Shaping an antibody against a Novosphingobium monooxygenase

The target is an antibiotic biosynthesis monooxygenase from Novosphingobium sp.: MAEKENWGLLGRMVAKPGKRDELIAALQESSRDVPGKLVYLIQLEQDDPDAFWINEVWADKASYDACLTMPQVGRGMEAIQSLVAGMEHRTETVPLGDFD

The starting binder is an antibody Fv, numbered sequentially along each chain: VH: QVQLQESGPGLVEPSGTLSLTCAVSGGSSDPFIIDTWVRQTPGTGLEWIGEIGPFNYKTYNPSLKSRVTISVDKSKNQFSLKLSSVIAADTAAYYCARGGEPNKAFDYWGQGTLVTVSS VL: DIQMTQSPSSLSASVGDRVSITCRASQNIYNYLNWYQQKPGKAPKLLINAASNLQSGVPSRVSGSGSGTDFTLTISSLQSEDFATYYCQQSDNNTSTFGQGTKVEIK

Backbone model:
């Protein structure tokens, strides 16, 4: 019996040209105080100025699913649609470690 | 109320490309919408082809993904299916459908359109 | 890849019978399992999402249960409008898979 079923999500986000900083700021604001989100790591691509990676760790997949019903998350998703060119390499993961 | 309608040629030559469009009316601004293609033959039942989700993220049935492209035209409220290198086994009724995260349950379906690959 | 095994492939029953249809997933899909009804010449109709949540307008004689790998759709007292083909659909991870269907026929 597994005691811990942490759930991870990794993806590459591509902003519209010149919009990466604005997109990241909006993502960080919409993710503030989301129950069950244990890690939210944004890493900038060194060679593509419009690209970055998001690595998330959640308490469980149910916590991630529940956040999709939060009004501030929905508003954040709507607000960033004009800033995003696309998402690539979306990968669900099993994170290893101790995530508070 | 959301309504979906498939359109496109009902007959495709072997080795050609099947091309369908789904027109959506009455849609919402829900950012978690999943738009999907499903096909059905009398012998195989329902087969998920692939879908397009938030930020145009696309996923495809692994058995078809080398031949499938799904795209969206937001200005026309439409999404499309292209299936290349078709064979007789691709003869089916093709449906477009809409659902949302997290359950990806498809609560809206088109009427379906039959596409025949001629021999 | 998540495989869905639906059983039986068909069954014959009479009005008033209790029928059960099962789906088994090749791995844990939690409650990410949906059920559809399809009548000849029509598009599928969503009956149940998240294993057990009944859609609006679906009669209470229809129910879903299960979690993990084993799921059941039950019709407690079959009516004439329930003769149809039923499909399960898993929606865990990035892909979706339908079961092969169960045709419910009048005896």
């Amino acid at each position: 019996m597994a005691e811990k079923e942490n759930w991870g999500l990794l993806g590459r986000m591509v902003a519209k040209p010149g919009k990466r900083d604005e997109l990241i700021a909006a993502l960080q604001e919409s993710s503030r105080d989301v129950p069950g989100k244990l890690v939210y790591l944004i890493q900038l691509e060194q060679d593509d100025p419009d690209a970055f990676w998001i690595n998330e760790v959640w308490a469980d997949k149910a916590s991630y699913d529940a956040c999709l019903t939060m009004p501030q998350v929905g508003r954040g998703m709507e607000a960033i649609q004009s800033l995003v060119a696309g998402m690539e390499h979306r990968t669900e993961t099993v994170p290893l470690g101790d995530f508070d | 109320q959301v309504q979906l309608q498939e359109s496109g040629p009902g007959l495709v030559e072997p080795s050609g490309t099947l091309s369908l469009t789904c027109a959506v009316s009455g849609g919402s601004s829900d950012p978690f919408i999943i738009d999907t293609w499903v096909r059905q033959t009398p012998g195989t039942g329902l087969e998920w082809i692939g879908e397009i989700g938030p930020f145009n993220y696309k996923t495809y049935n692994p058995s078809l993904k080398s031949r499938v492209t799904i795209s969206v035209d937001k200005s026309k409220n439409q999404f499309s299916l292209k299936l290349s290198s078709v064979i007789a086994a691709d003869t089916a009724a093709y449906y477009c459908a809409r659902g949302g995260e997290p359950n990806k349950a498809f609560d809206y379906w088109g009427q379906g359109t039959l596409v025949t690959v001629s021999s | 890849d998540i495989q869905m095994t639906q059983s039986p492939s068909s069954l014959s029953a009479s009005v008033g019978d209790r029928v059960s249809i099962t789906c088994r997933a090749s791995q844990n899909i939690y409650n990410y399992l949906n059920w559809y009804q399809q009548k000849p010449g029509k598009a599928p109709k969503l009956l149940i999402n998240a294993a057990s949540n009944l859609q609006s307008g679906v009669p209470s004689r229809v129910s879903g249960s299960g979690s993990g790998t084993d799921f059941t759709l039950t019709i407690s007292s079959l009516q004439s409008e329930d003769f149809a083909t039923y499909y399960c659909q898993q929606s865990d991870n990035n892909t979706s898979t339908f079961g092969q269907g169960t045709k419910v026929e009048i005896k």

The site spans a helical stretch of the target, from Lys61 to Gln81, and the neighboring strand and loop residues from Val84 to Glu92. All structures and binding outcomes here are computed, not measured. Each mutant is compared with the template, the best design so far.

Is heavy-chain S29N/F55T likely to make the binder stickier? Ser29 grazes target Glu78, while Phe55 rests against Met77, Ile80, Gln81, Val84 and Met87. No, it is predicted to be far less sticky, with no reliable binding arrangement. Threonine is probably too small and polar for that greasy patch, though S29N may contribute.

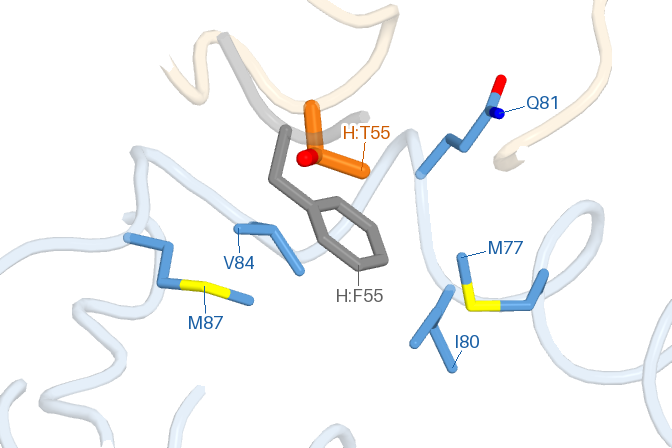
Heavy-chain F55T is laid onto the earlier pose near Met77, Ile80 and Met87, with the old side chain gray, the new orange and target residues blue. Only one of the repeated predictions is pictured each time, with dashes for its possible hydrogen bonds; the text counts only contacts that most of the models share.

Suppose heavy-chain E101V and light-chain Y32E are present. Does the binder get poorer? Glu101 brushes target Leu68; Tyr32 lies against Lys61 and hydrogen-bonds to Asp65. Yes, far poorer in the prediction, and no convincing complex emerges. A glutamate beside Asp65 could be repelled, but the swaps cannot be separated.

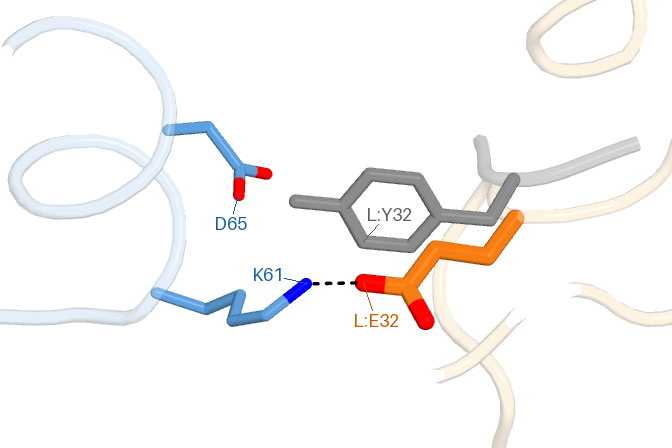
Light-chain Y32E is shown with target Lys61 and Asp65.

Is heavy-chain E101Q/P102D an upgrade, given that Glu101 skims target Leu68 and Pro102 sits against Asp65 and Leu68? No, it is a large predicted downgrade, without a dependable pose. Moving the loop's negative charge toward Asp65 may be responsible.

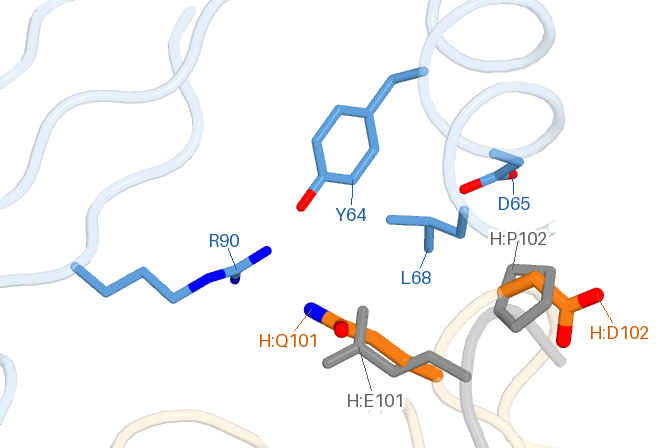
Heavy-chain E101Q/P102D is shown with target Tyr64, Asp65, Leu68 and Arg90.

Do heavy-chain P54G and light-chain Y30L help the binder stick? Pro54 just reaches target Met77, and Tyr30 hydrogen-bonds to Glu5. No, predicted binding is much worse, and the placement becomes uncertain. Glycine may loosen the loop carrying heavy-chain Phe55, and leucine's side chain cannot hydrogen-bond.

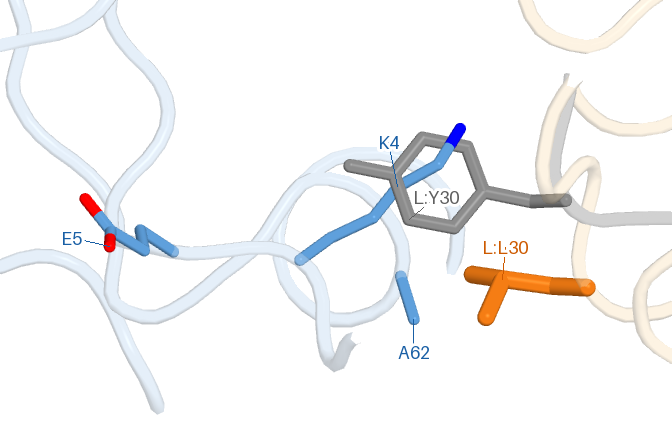
Light-chain Y30L is shown with target Lys4, Glu5 and Ala62.

Is light-chain Y30F/Y32N likely to add stickiness, when the old tyrosines hydrogen-bond to target Glu5 and Asp65 respectively? No, the model makes it less sticky. The binder docks differently, with Phe30 against target His89 and Thr91, and Asn32 bonded to the Arg90 backbone. The two hydroxyls may have helped fix the original orientation.

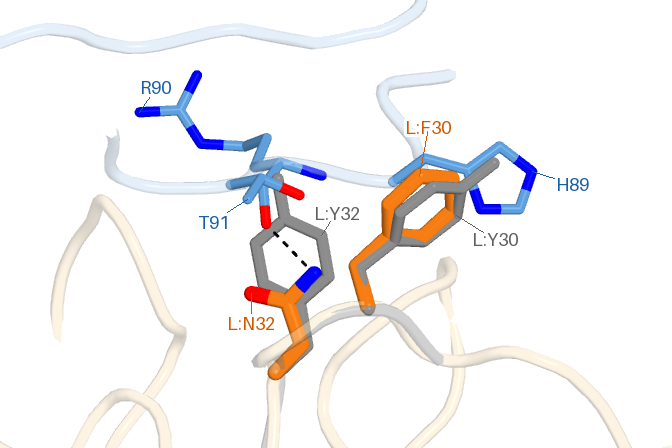
Light-chain Y30F/Y32N is shown near target His89, Arg90 and Thr91, with the old binder laid onto the new pose.

Suppose we take heavy-chain G100W and light-chain N93S. Is the binder poorer? Gly100 has no lasting contact, and Asn93 grazes target Lys61 and Glu92. No, it is predicted to be about as good as before, so the template stays. Trp100 finds no steady partner and Ser93 only brushes Glu92, suggesting that both positions are peripheral.

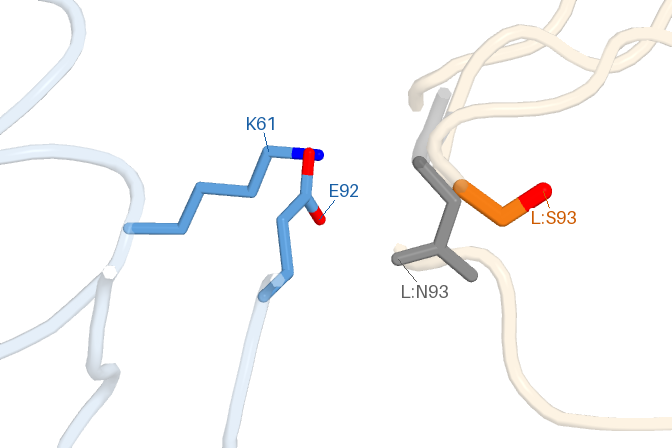
Light-chain N93S is shown with target Lys61 and Glu92.

Is heavy-chain P102F with light-chain N93Y an upgrade? Pro102 meets target Asp65 and Leu68, while Asn93 skims Lys61 and Glu92. No, it is a predicted downgrade. Phe102 keeps only Asp65, and light-chain Asn94 loses its hydrogen bonds to target Arg90. The bulky rings may shift the loops, at a cost that heavy-chain Glu101's new bonds to Tyr64 and Arg90 do not repay.

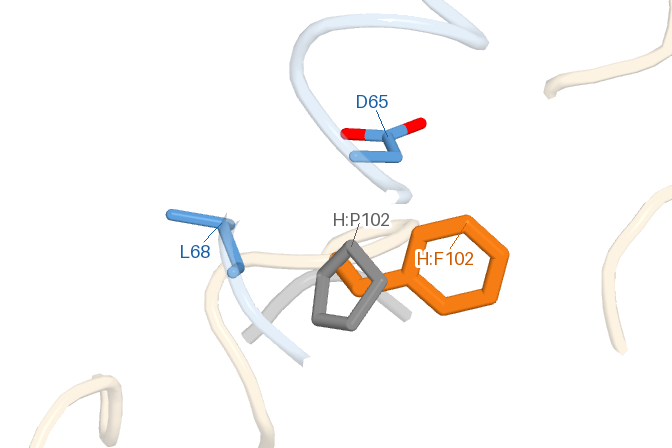
Heavy-chain P102F is shown with target Asp65 and Leu68.

Do heavy-chain Y57G and light-chain Y32W improve the grip? Tyr57 lies along target Met87, Glu88 and Arg90, bonding to the Arg90 backbone; Tyr32 meets Lys61 and Asp65. No, computed binding is far worse, with no trustworthy pose. Glycine removes a broad contact with the target's strand, and tryptophan may crowd the helix.

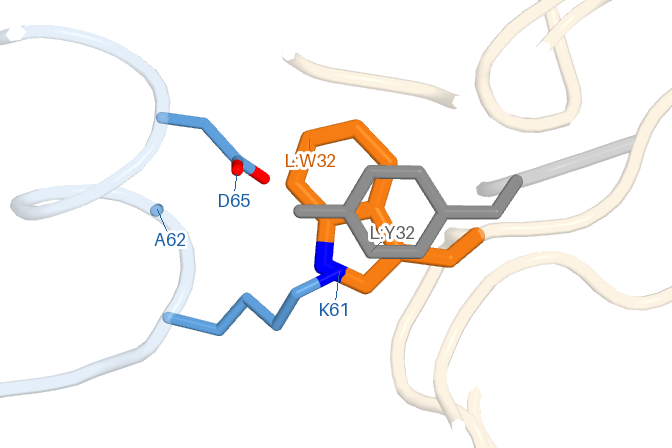
Light-chain Y32W is shown with target Lys61, Ala62 and Asp65.

Is heavy-chain S29D/P102S likely to be stickier, with Ser29 at the fringe of target Glu78 and Pro102 against Asp65 and Leu68? No, predicted binding is essentially unchanged, and the template stays. Asp29 makes no steady contact, and Ser102 keeps only Asp65. Heavy-chain Glu101 takes up Leu68 and bonds to Tyr64, perhaps compensating.

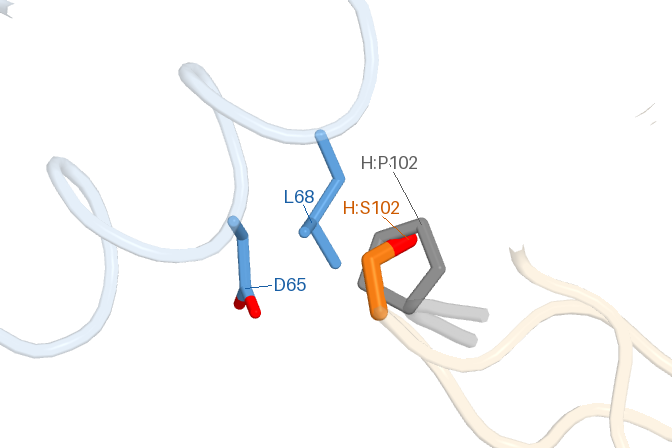
Heavy-chain P102S is shown with target Asp65 and Leu68.

Suppose heavy-chain S29D accompanies light-chain Y30R. Does binding suffer? Ser29 brushes target Glu78, and Tyr30 bonds to Glu5. No, this is a better binder in the model and becomes the template. Arg30 lies against target Lys61 and forms a salt bridge with Glu92, while light-chain Asp92 loses its bridge to Lys61. Since Asp29 has no steady partner, the new charge pair is the likelier explanation, though it is not tested alone.

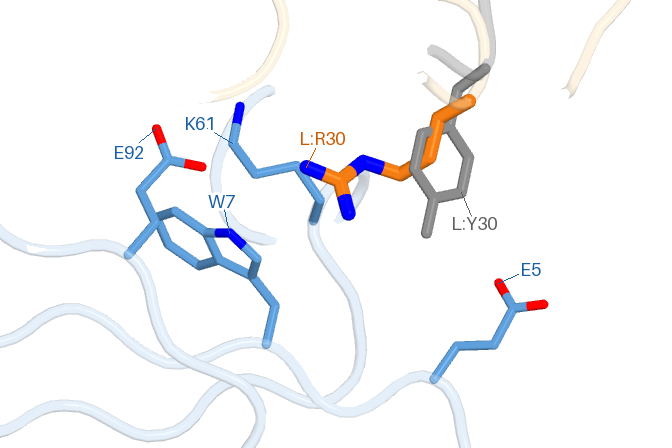
Light-chain Y30R is shown with target Glu5, Trp7, Lys61 and Glu92.

Is heavy-chain Y57F/P102Q an upgrade? Tyr57 covers target Met87, Glu88 and Arg90 and bonds to the Arg90 backbone; Pro102 touches Asp65 and Leu68. Yes, it is a predicted upgrade, and both swaps join the template. Phe57 keeps the packing, so the hydroxyl appears dispensable. Gln102 retains proline's contacts and adds a backbone hydrogen bond to target Lys61, plausibly because its backbone has the NH that proline lacks. Heavy-chain Asn56 and Glu101 gain bonds to the Ala85 backbone and Tyr64, while light-chain Tyr32 lets go of Lys61 and Asp65.

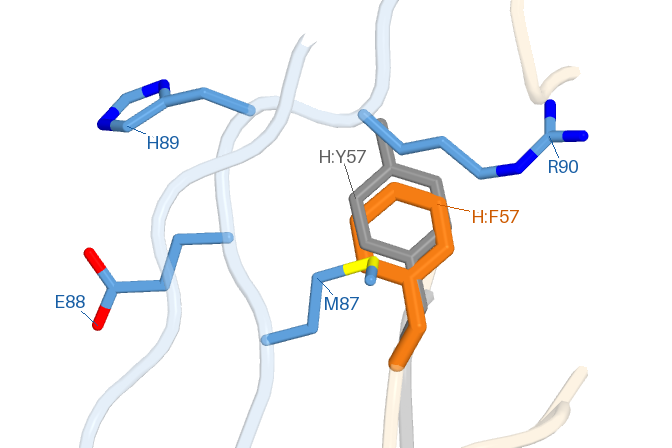
Heavy-chain Y57F is shown with target Met87, Glu88, His89 and Arg90.

Do heavy-chain K104D and light-chain D92K strengthen binding, when neither old residue steadily touches the target? No, predicted binding gets worse. Neither new residue makes a lasting contact, and light-chain Asn94 merely trades the backbone of target Arg90 for its side chain. The contacts leave this loss unexplained.

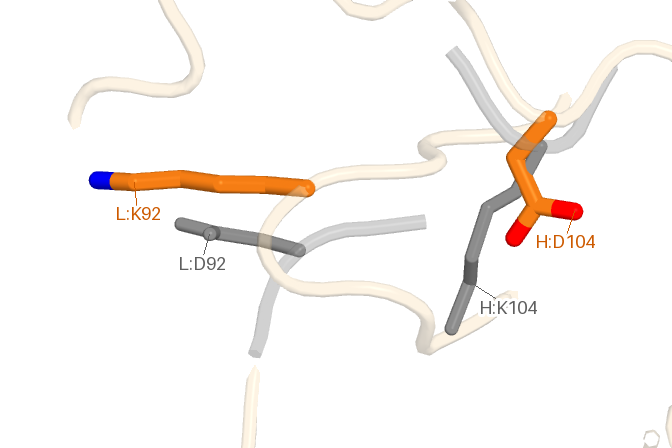
Heavy-chain K104D and light-chain D92K are shown, with no target residue close enough to draw.

Is heavy-chain P31R/F32W likely to be stickier? Pro31 leans on target Met77, and Phe32 on Leu68, Val73 and Met77. No, it is expected to be far less sticky. Trp32 keeps all of phenylalanine's partners, but Arg31 holds none. Losing proline's compact nonpolar contact may be the cost, although tryptophan could also fit badly.

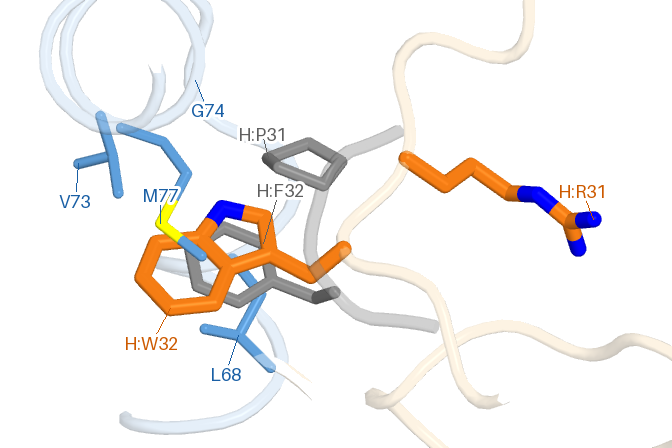
Heavy-chain P31R/F32W is shown with target Leu68, Val73, Gly74 and Met77.

Suppose heavy-chain F32Y joins light-chain Y32Q. Is the binder poorer? Phe32 touches target Leu68, Val73 and Met77; the light-chain tyrosine now packs against and bonds to Glu92. Yes, the prediction is much poorer. The new heavy-chain tyrosine loses Val73, the glutamine turns to Lys61, and light-chain Arg30 loses its salt bridge. A hydroxyl may be unwelcome in the greasy patch, and the light-chain ring may help position Arg30.

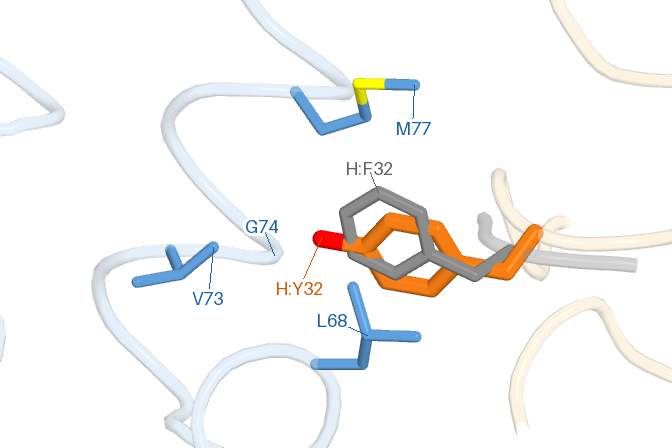
Heavy-chain F32Y is shown with target Leu68, Val73, Gly74 and Met77.

Is heavy-chain G100L/K104D an upgrade, given that neither Gly100 nor Lys104 has a steady target partner? Yes, it is a computed upgrade and becomes the template. Asp104 bridges to target Lys61 despite lying near the like-charged Asp65. Heavy-chain Glu101 packs against Tyr64 and Leu68, and Gln102 reaches Thr69 while giving up its Lys61 bond. Leu100 makes no lasting contact but may shape the loop. Asp104 formed no bridge alongside light-chain D92K, so its value seems to depend on its surroundings.

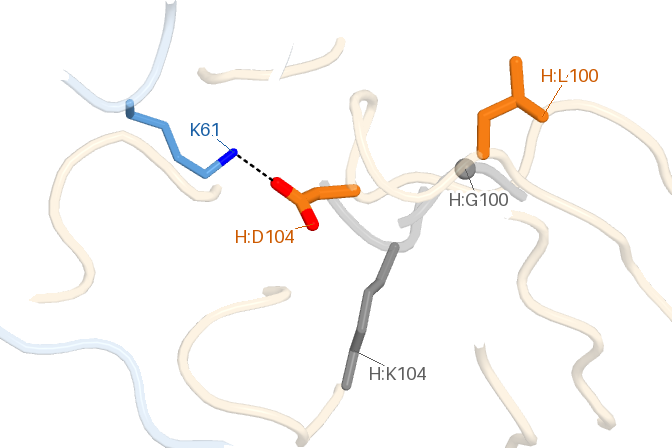
Heavy-chain G100L/K104D is shown with target Lys61.

Does heavy-chain F32L/E101L make the binder stick better? Phe32 covers target Leu68, Val73 and Met77; Glu101 packs against Tyr64 and Leu68, bonds to Tyr64 and bridges to Arg90. No, modelled binding is far worse. Leu32 misses Val73, and Leu101 keeps only Leu68. Leucine apparently replaces neither the ring's reach nor the acid's polar links.

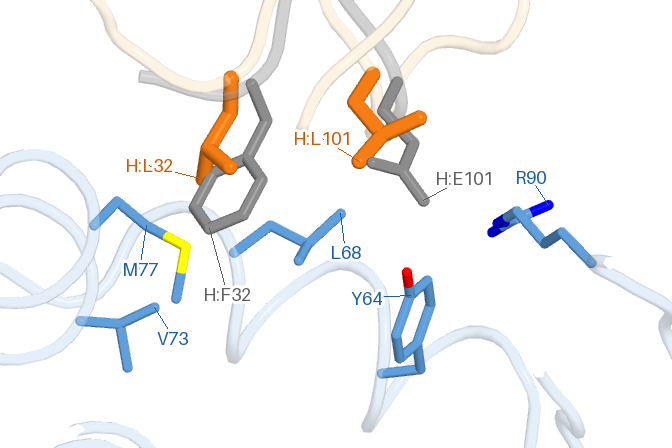
Heavy-chain F32L/E101L is shown with target Tyr64, Leu68, Val73, Met77 and Arg90.

Is light-chain Y32F/N94R likely to be stickier? Tyr32 hydrogen-bonds to target Trp7 and Glu92, and Asn94 to the Arg90 backbone. No, it is predicted to be less sticky. Phe32 moves against Lys61, Arg94 finds no steady partner, and light-chain Arg30 loses its bridge to Glu92. The missing hydroxyl and an arginine placed near target Arg90 could both disturb this polar edge.

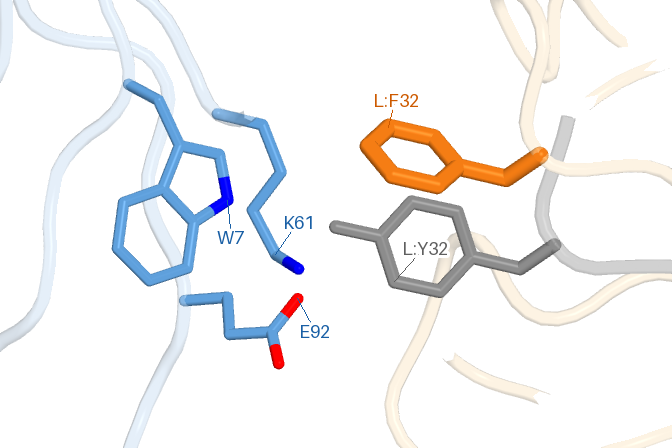
Light-chain Y32F is shown with target Trp7, Lys61 and Glu92.

The best design overall carries heavy-chain S29D/Y57F/G100L/P102Q/K104D and light-chain Y30R, and is predicted to bind far better than the start, with a confidently modelled interface: VH: QVQLQESGPGLVEPSGTLSLTCAVSGGSDDPFIIDTWVRQTPGTGLEWIGEIGPFNFKTYNPSLKSRVTISVDKSKNQFSLKLSSVIAADTAAYYCARGLEQNDAFDYWGQGTLVTVSS VL: DIQMTQSPSSLSASVGDRVSITCRASQNIRNYLNWYQQKPGKAPKLLINAASNLQSGVPSRVSGSGSGTDFTLTISSLQSEDFATYYCQQSDNNTSTFGQGTKVEIK

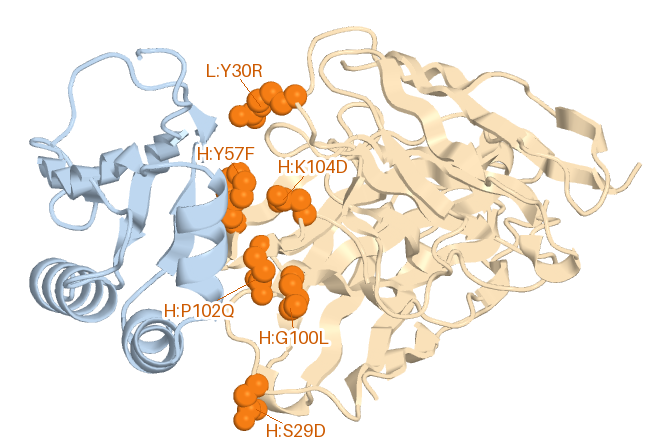
The final complex is shown with the target pale blue, the binder pale orange and the changed side chains as orange spheres.

What does this target want from a binder? The predictions favor a nonpolar center: heavy-chain Pro31 against target Gly74 and Met77, Phe32 over Leu68, Val73 and Met77, Phe55 among Met13, Met77, Ile80, Val84 and Met87, and an aromatic ring at 57 along Met87 to Arg90.

Around that center they favor matched charges and hydrogen bonds. Heavy-chain Glu101 pairs with target Tyr64 and Arg90, Asp104 with Lys61, and neutral Gln102 lies along Asp65, Leu68 and Thr69. Light-chain Arg30 and Tyr32 hold target Glu92, while Asn94 meets the Arg90 backbone.

The predictions disfavor mutants that shrink heavy-chain 55 or 57, replace either chain's residue 32, remove the heavy-chain Glu101 charge, or put an acid at heavy-chain 102 beside target Asp65. Because every swap comes paired with another, these preferences remain inferences about individual positions.